# Nanobody substitutions against a HicB-like antitoxin domain-containing protein

Target sequence: MKTVKFRIYYDGEYWVAEGIDVSIYTQGKSLDELMKNLKEAVELHFEDDLKSGESIKILSFSEIEVSGVV

Starting nanobody (VHH) sequence: EVQLVESGGGLVQPGGSLRLSCAASGFTFSNYWLSWVRQAPGKGLEWIGRINNRGYEAYNPSLKSLVTISRDNSKNTLYLQMNSLRAEDTATYYCARLDFIYRRGLGLEIVPAYWGQGTTVTVSS

In silico complex, binder last:
Amino acid sequence: MKTVKFRIYYDGEYWVAEGIDVSIYTQGKSLDELMKNLKEAVELHFEDDLKSGESIKILSFSEIEVSGVV
Amino acid sequence: EVQLVESGGGLVQPGGSLRLSCAASGFTFSNYWLSWVRQAPGKGLEWIGRINNRGYEAYNPSLKSLVTISRDNSKNTLYLQMNSLRAEDTATYYCARLDFIYRRGLGLEIVPAYWGQGTTVTVSS
Repeated sequence: MKTVKFRIYYDGEYWVAEGIDVSIYTQGKSLDELMKNLKEAVELHFEDDLKSGESIKILSFSEIEVSGVV
Repeated sequence: EVQLVESGGGLVQPGGSLRLSCAASGFTFSNYWLSWVRQAPGKGLEWIGRINNRGYEAYNPSLKSLVTISRDNSKNTLYLQMNSLRAEDTATYYCARLDFIYRRGLGLEIVPAYWGQGTTVTVSS
């Protein structure tokens, strides 16, 4: 089993997933779309690992600002 | 800090062989795809090939019979073996770390994002 780490954040237009220990970048208009795209990007990058029977765990960290409403 | 340092370049006679090395640091080498690219004097960049994190290679078809890419994840090192060298193989050779940029509908783009300083190979009689 291999674990790969991502930072997830909203940039004002897109939700972004950016690899911490792997060089994968993807984005989506919604968080659901982002997670679907991220899974697909990881599958493509680690295709040969998956074919050999190894599983890939995605560990993600998201930063969400909560601020006062005026 | 991400660093890629090429070495092993020099003067070689036509028909000779040379192995270039690329020492990597500052990232988890075994997770990344890597590539070799060259630039002949006065010319643009020419892709040589890539190697994925598991060691599976893809090559520029025009160079496929002349080169072999390999990696040693225990030494964080990428290699380029070149054989039957010709004067037209004179170039600066770079290693690069590849980024995966995935966009649904447009597919996967694999681009060199971090480059070494290069090592120069001169093929001359």

The site on this HicB-like protein includes a loop (Asp21 to Ser23), the strand that follows it (Ile24 to Gln27), and a helical surface carrying Asn37, Glu40, Ala41, Leu44 and His45. Target Asp48, Asp49 and Glu54 form an acidic patch. The starting binder meets the loop and His45 with CDR1, the acidic patch with CDR2, and the strand and helical surface with CDR3.

Every structure here is modeled, and every binding outcome is a prediction drawn from those models, not a measurement. Numbering is sequential along each chain and follows no antibody scheme. Each candidate is built on the best design so far and compared with it.

## 1. Candidate Y32W

Variant Y32W gives a predicted affinity loss. Binder Tyr32 lies against target Asp21, Val22 and Ser23 and hydrogen-bonds to the Val22 backbone. The tryptophan variant cannot be placed reliably, so its contacts are unknown, but the indole may be too bulky for this loop. Tyr32 stays.

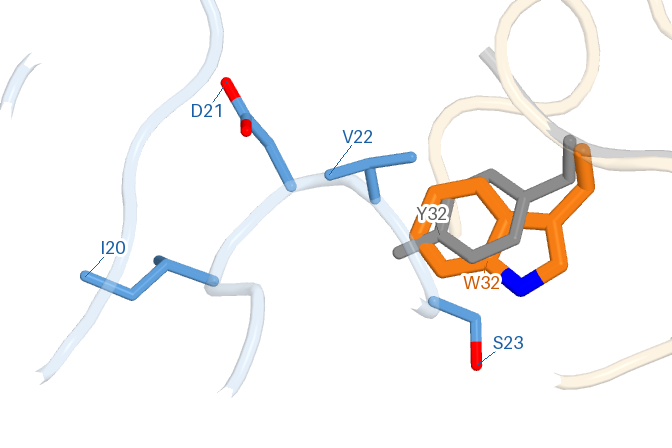
Y32W near target Asp21, Val22 and Ser23, with the old side chain gray, the new one orange and target residues blue. Throughout, dashed lines are the polar contacts of just the one model drawn; the text follows the consensus of the predictions, so the two can differ.

## 2. Candidate F100G+Y102T

The model here carries F100G+Y102T, which appears to impair binding severely. Binder Phe100 pairs its backbone with target Ser23 and Tyr25 and sets its ring against Ile24, Leu44 and His45. Binder Tyr102 continues the pairing and covers target Asn37, Glu40, Ala41 and Leu44. No dependable pose emerges. Removing both rings probably strips away much of the packing, and the pair is dropped.

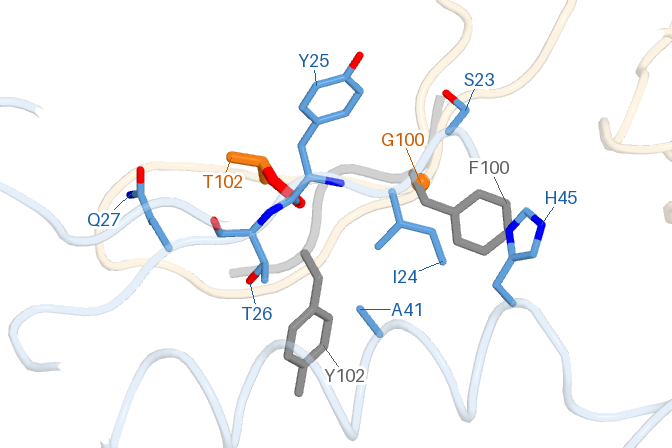
F100G+Y102T beside target Ser23 to Gln27, Ala41 and His45.

## 3. Candidate Y56T+R104N

If the binder acquires Y56T+R104N, the complex is expected to be more stable. Binder Thr56 hydrogen-bonds to target Asp48, where tyrosine only packed. Binder Asn104 gives up arginine's contacts with target Lys36 and Asn37, instead touching Tyr14 and Lys29 and hydrogen-bonding to Tyr14 and, through its backbone, Gln27. Elsewhere, binder Asp99 loses its hydrogen bond to target Ser23. Short polar groups may suit these sites, though neither substitution can be credited alone. Both carry forward.

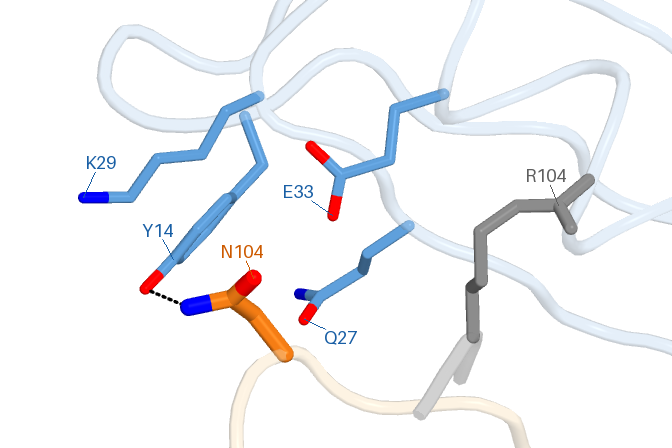
R104N, with the old binder laid onto the new pose, near target Tyr14, Gln27, Lys29 and Glu33.

## 4. Candidate D99A

Predicted affinity after D99A stands above that of the best design so far. Binder Asp99 rests against target Ser23, whereas Ala99 meets Tyr25. Binder Asn31 and Tyr32 also gain hydrogen bonds to target Asp21. A carboxylate with no hydrogen bond to the target is probably costly to desolvate, while a methyl group suits an aromatic neighbor. D99A is kept.

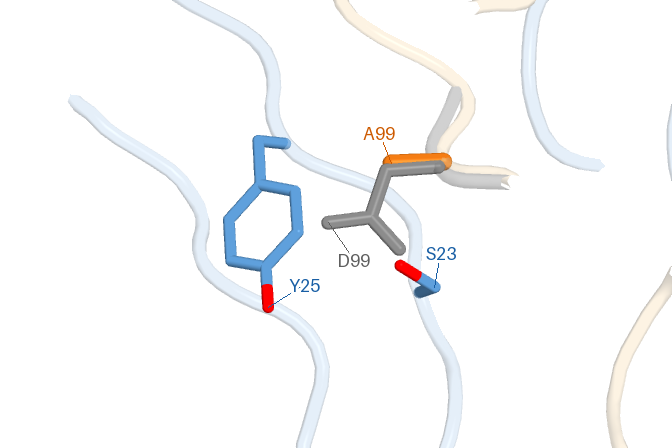
D99A beside target Ser23 and Tyr25.

## 5. Candidate W33R+R103L

The W33R+R103L change is predicted to hurt binding badly. Like tryptophan, binder Arg33 touches target His45 and bonds to its backbone, and binder Leu103 firms up a marginal contact with target Gln27. However, binder Thr28, Asn31 and Tyr32 each lose a hydrogen bond to target Asp21. Flexible arginine may be a poor replacement for a rigid indole, but contacts at the substituted positions do not explain the loss. Neither substitution is kept.

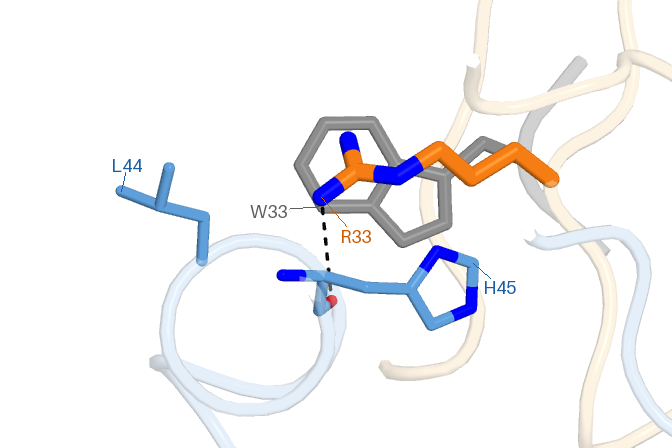
W33R beside target Leu44 and His45.

## 6. Candidate L108I

Variant L108I shows a predicted loss of affinity. Binder Ile108 retains leucine's contacts with target Ala41 and Leu44 and adds Glu40. Binder Ile101 leaves target Tyr25, and binder Asn104 loses its Tyr14 packing and Gln27 bond, while new hydrogen bonds reach target Glu33 and Glu40. This mixed exchange offers no clear cause. Leu108 stays.

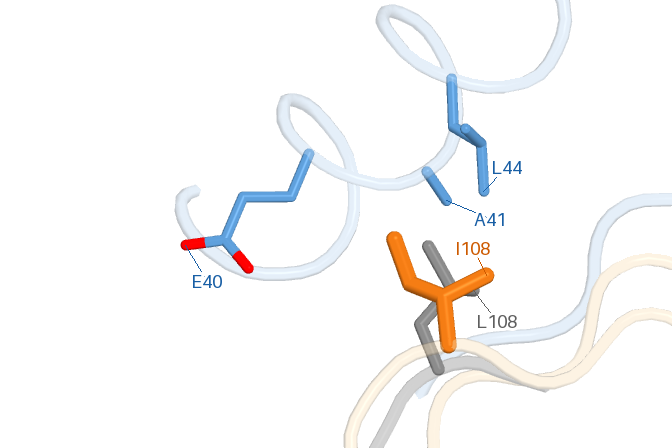
L108I against target Glu40, Ala41 and Leu44.

## 7. Candidate W33T+N52R

As modeled, W33T+N52R appears to weaken binding greatly. Binder Trp33 holds target His45, and binder Asn52 hydrogen-bonds to target Asp48. Their replacements yield no trustworthy structure. Threonine may be too short to reach His45, or arginine too long despite its complementary charge. The pair is discarded.

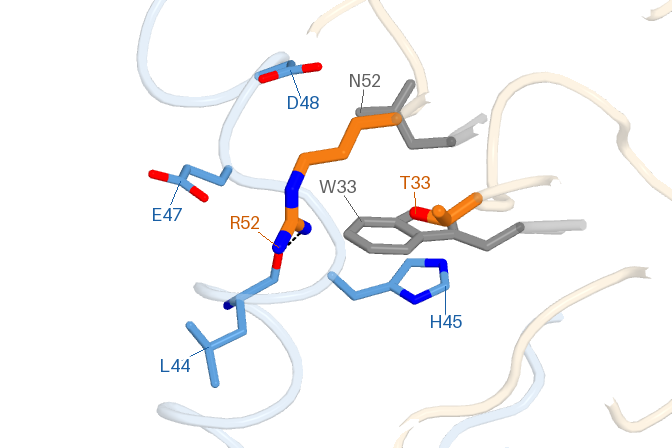
W33T+N52R near target Leu44, His45, Glu47 and Asp48.

## 8. Candidate N31R

With N31R, the complex is expected to be about as stable as before. Binder Asn31 hydrogen-bonds to target Asp21. Arg31 forms a salt bridge there instead, plus hydrogen bonds to target Thr3 and His45. Binder Thr28 and Tyr32 lose some Asp21 contacts, and binder Arg54 comes near the like charge of target Lys2, so gains and costs plausibly cancel. Asn31 stays.

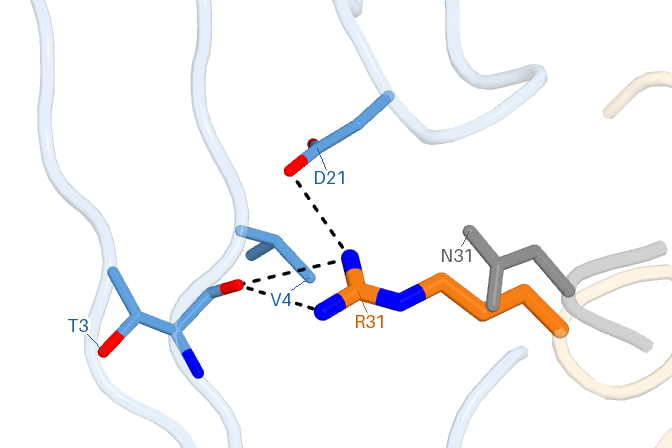
N31R near target Thr3, Val4 and Asp21.

## 9. Candidate R54K+L108R

Computed affinity after R54K+L108R falls far below that of the best design so far. Binder Lys54 stays against target Asp48 and Asp49 but lacks arginine's salt bridges to Asp49 and Glu54. Binder Arg108 only grazes target Leu44, abandoning leucine's nonpolar fit with Ala41 and Leu44. Several CDR1 bonds to target Asp21 also disappear. This candidate alone cannot apportion the loss, and both substitutions are dropped.

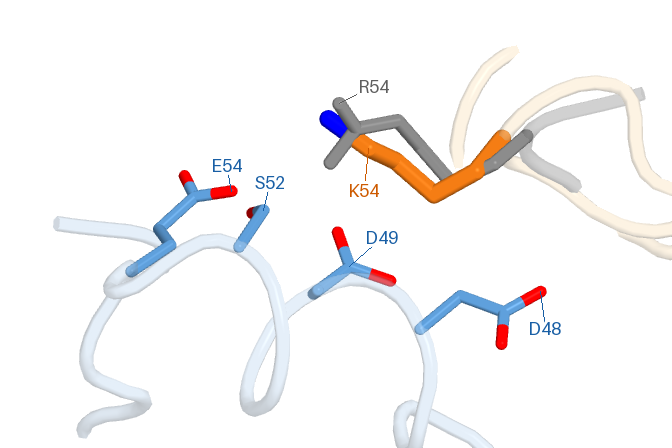
R54K near target Asp48, Asp49, Ser52 and Glu54.

## 10. Candidate W33H+F100Q

The W33H+F100Q change sharply reduces predicted binding. Binder Trp33 and Phe100 both lean on target His45, with Phe100 also reaching Ile24 and Leu44. The new pose is too uncertain to read, but smaller, more polar side chains probably cover this surface poorly. Neither carries forward.

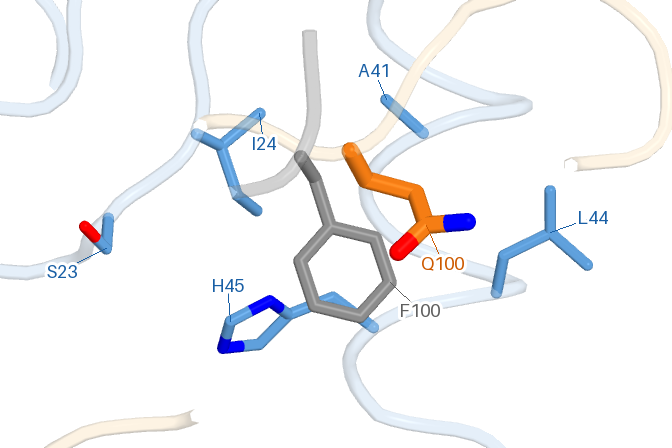
F100Q among target Ser23, Ile24, Ala41, Leu44 and His45.

## 11. Candidate F100R

Variant F100R gives a large predicted affinity loss. This single substitution isolates the importance of binder Phe100. Arginine's contacts cannot be assigned with confidence, but the largely nonpolar surface around target Ile24 and Leu44 likely accommodates a charge poorly. Phe100 stays.

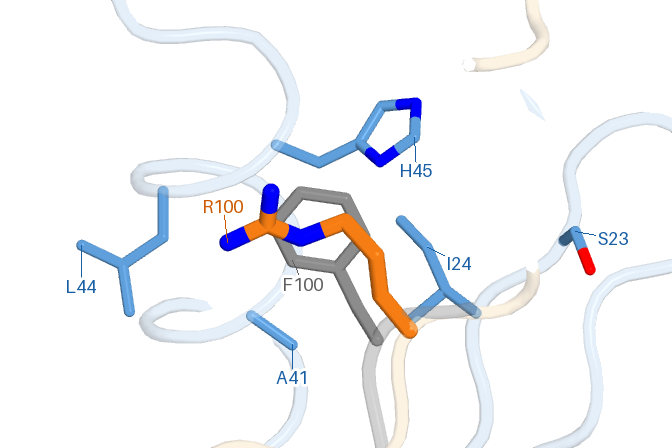
F100R among target Ser23, Ile24, Ala41, Leu44 and His45.

## 12. Candidate N31V

The modeled substitution is N31V, and it appears to leave binding essentially unaffected. Binder Val31 loses asparagine's hydrogen bonds to target Asp21 and only brushes Asp21, Val22, His45 and Phe46. Binder Thr28 and Tyr32 lose their Asp21 bonds too, suggesting that these add little net stability. Asn31 is retained.

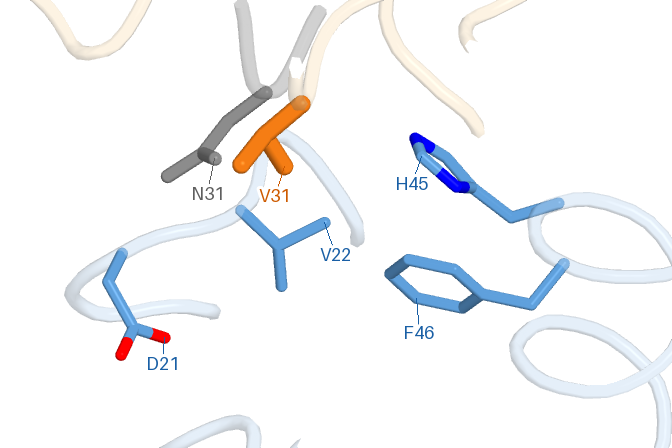
N31V near target Asp21, Val22, His45 and Phe46.

## 13. Candidate R54K+I101V

If the binder acquires R54K+I101V, the complex is predicted to remain about as stable. Binder Lys54 again lacks the salt bridges to target Asp49 and Glu54, and binder Val101 scarcely reaches target Tyr25, where isoleucine packed. Both interactions seem dispensable, which points to L108R as the likelier cause of the loss in candidate 9. The best design so far is unchanged.

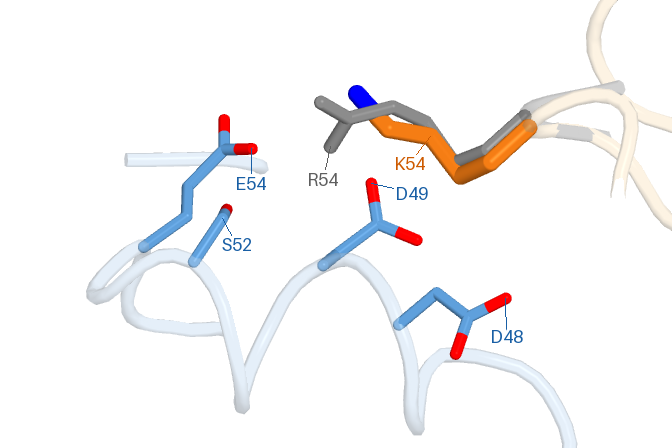
R54K beside target Asp48, Asp49, Ser52 and Glu54.

## 14. Candidate N31R+F100Y

Predicted affinity after N31R+F100Y stands far below that of the best design so far. No reliable pose shows what becomes of the contacts with target Asp21, Ile24, Leu44 and His45. Since N31R alone is neutral, binder Tyr100 is the likely cause: the site may lack room or a partner for its hydroxyl. The pair is rejected.

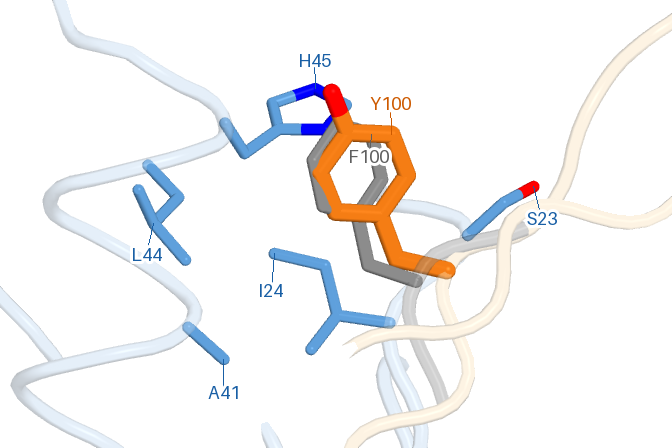
F100Y among target Ser23, Ile24, Ala41, Leu44 and His45.

## 15. Candidate Y32E

The Y32E change is predicted to help binding. Binder Glu32 still touches target Val22 and Ser23, but trades tyrosine's hydrogen bonds with Asp21 and Val22 for bonds to the backbone and side chain of Ser23. A carboxylate can accept from both an amide and a hydroxyl, which may explain the gain. It comes despite further lost bonds to Asp21 and binder Ile101 leaving target Tyr25. Y32E carries forward.

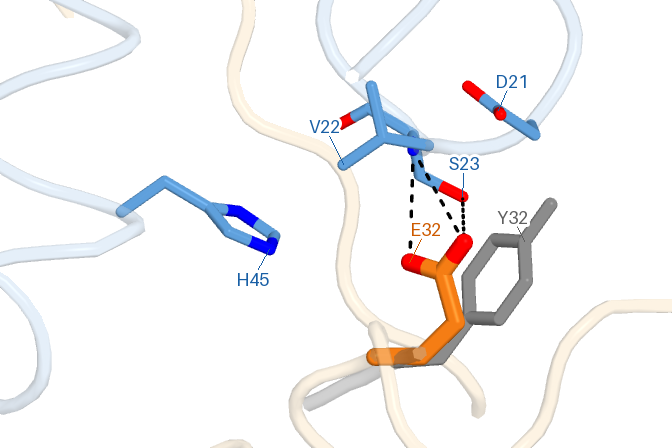
Y32E near target Asp21, Val22, Ser23 and His45.

## 16. Candidate L108I

Variant L108I, now alongside binder Glu32, leaves predicted affinity about level. Binder Ile108 again adds target Glu40 to its Ala41 and Leu44 contacts, and binder Asn104 again loses its packing with target Tyr14 and its bond to Gln27. The contacts do not clearly explain why the outcome differs from candidate 6. Leu108 stays.

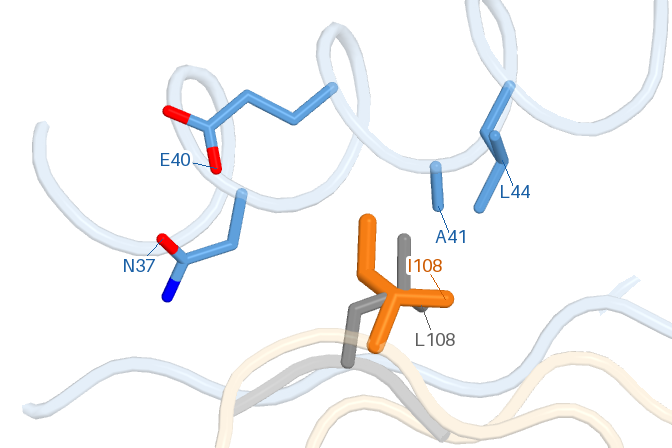
L108I near target Asn37, Glu40, Ala41 and Leu44.

## What the predictions favor

The best design overall is candidate 15, which carries Y32E+Y56T+D99A+R104N. Its interface is confidently modeled, and it is predicted to bind far better than the starting nanobody.

Final sequence: EVQLVESGGGLVQPGGSLRLSCAASGFTFSNEWLSWVRQAPGKGLEWIGRINNRGTEAYNPSLKSLVTISRDNSKNTLYLQMNSLRAEDTATYYCARLAFIYRNGLGLEIVPAYWGQGTTVTVSS

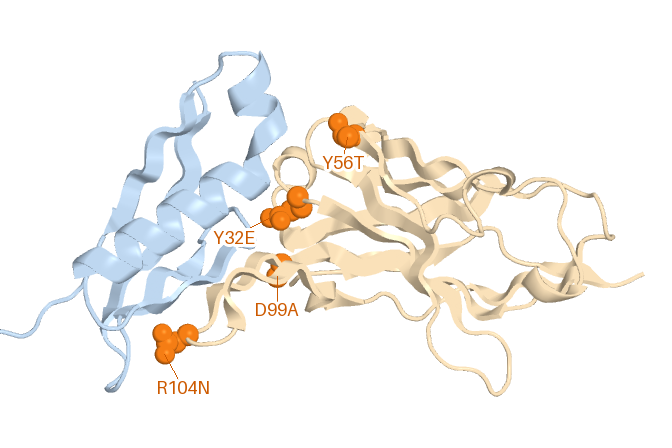
The final complex, with the target pale blue, the binder pale orange and side chains that differ from the start as orange spheres.

The predictions favor a CDR3 that pairs with the target's backbone at Ser23, Tyr25 and Gln27 through binder Phe100 and Tyr102. Position 100 prefers phenylalanine against target Ile24, Leu44 and His45. Binder Ala99 suits target Tyr25, and binder Leu108 suits target Ala41 and Leu44. Binder Trp33 and Tyr102 appear worth keeping, although they are only replaced in paired substitutions.

Around this core, the models favor well-placed polar groups: binder Glu32 at target Ser23 and, as a pair, binder Thr56 at target Asp48 and binder Asn104 at target Tyr14 and Gln27. Binder positions 31, 54 and 101 seem more tolerant, and a salt bridge does not by itself raise predicted affinity. The predictions argue against extra bulk at binder position 32, aspartate at 99, polar or charged groups at 100 and, probably, a charge at 108.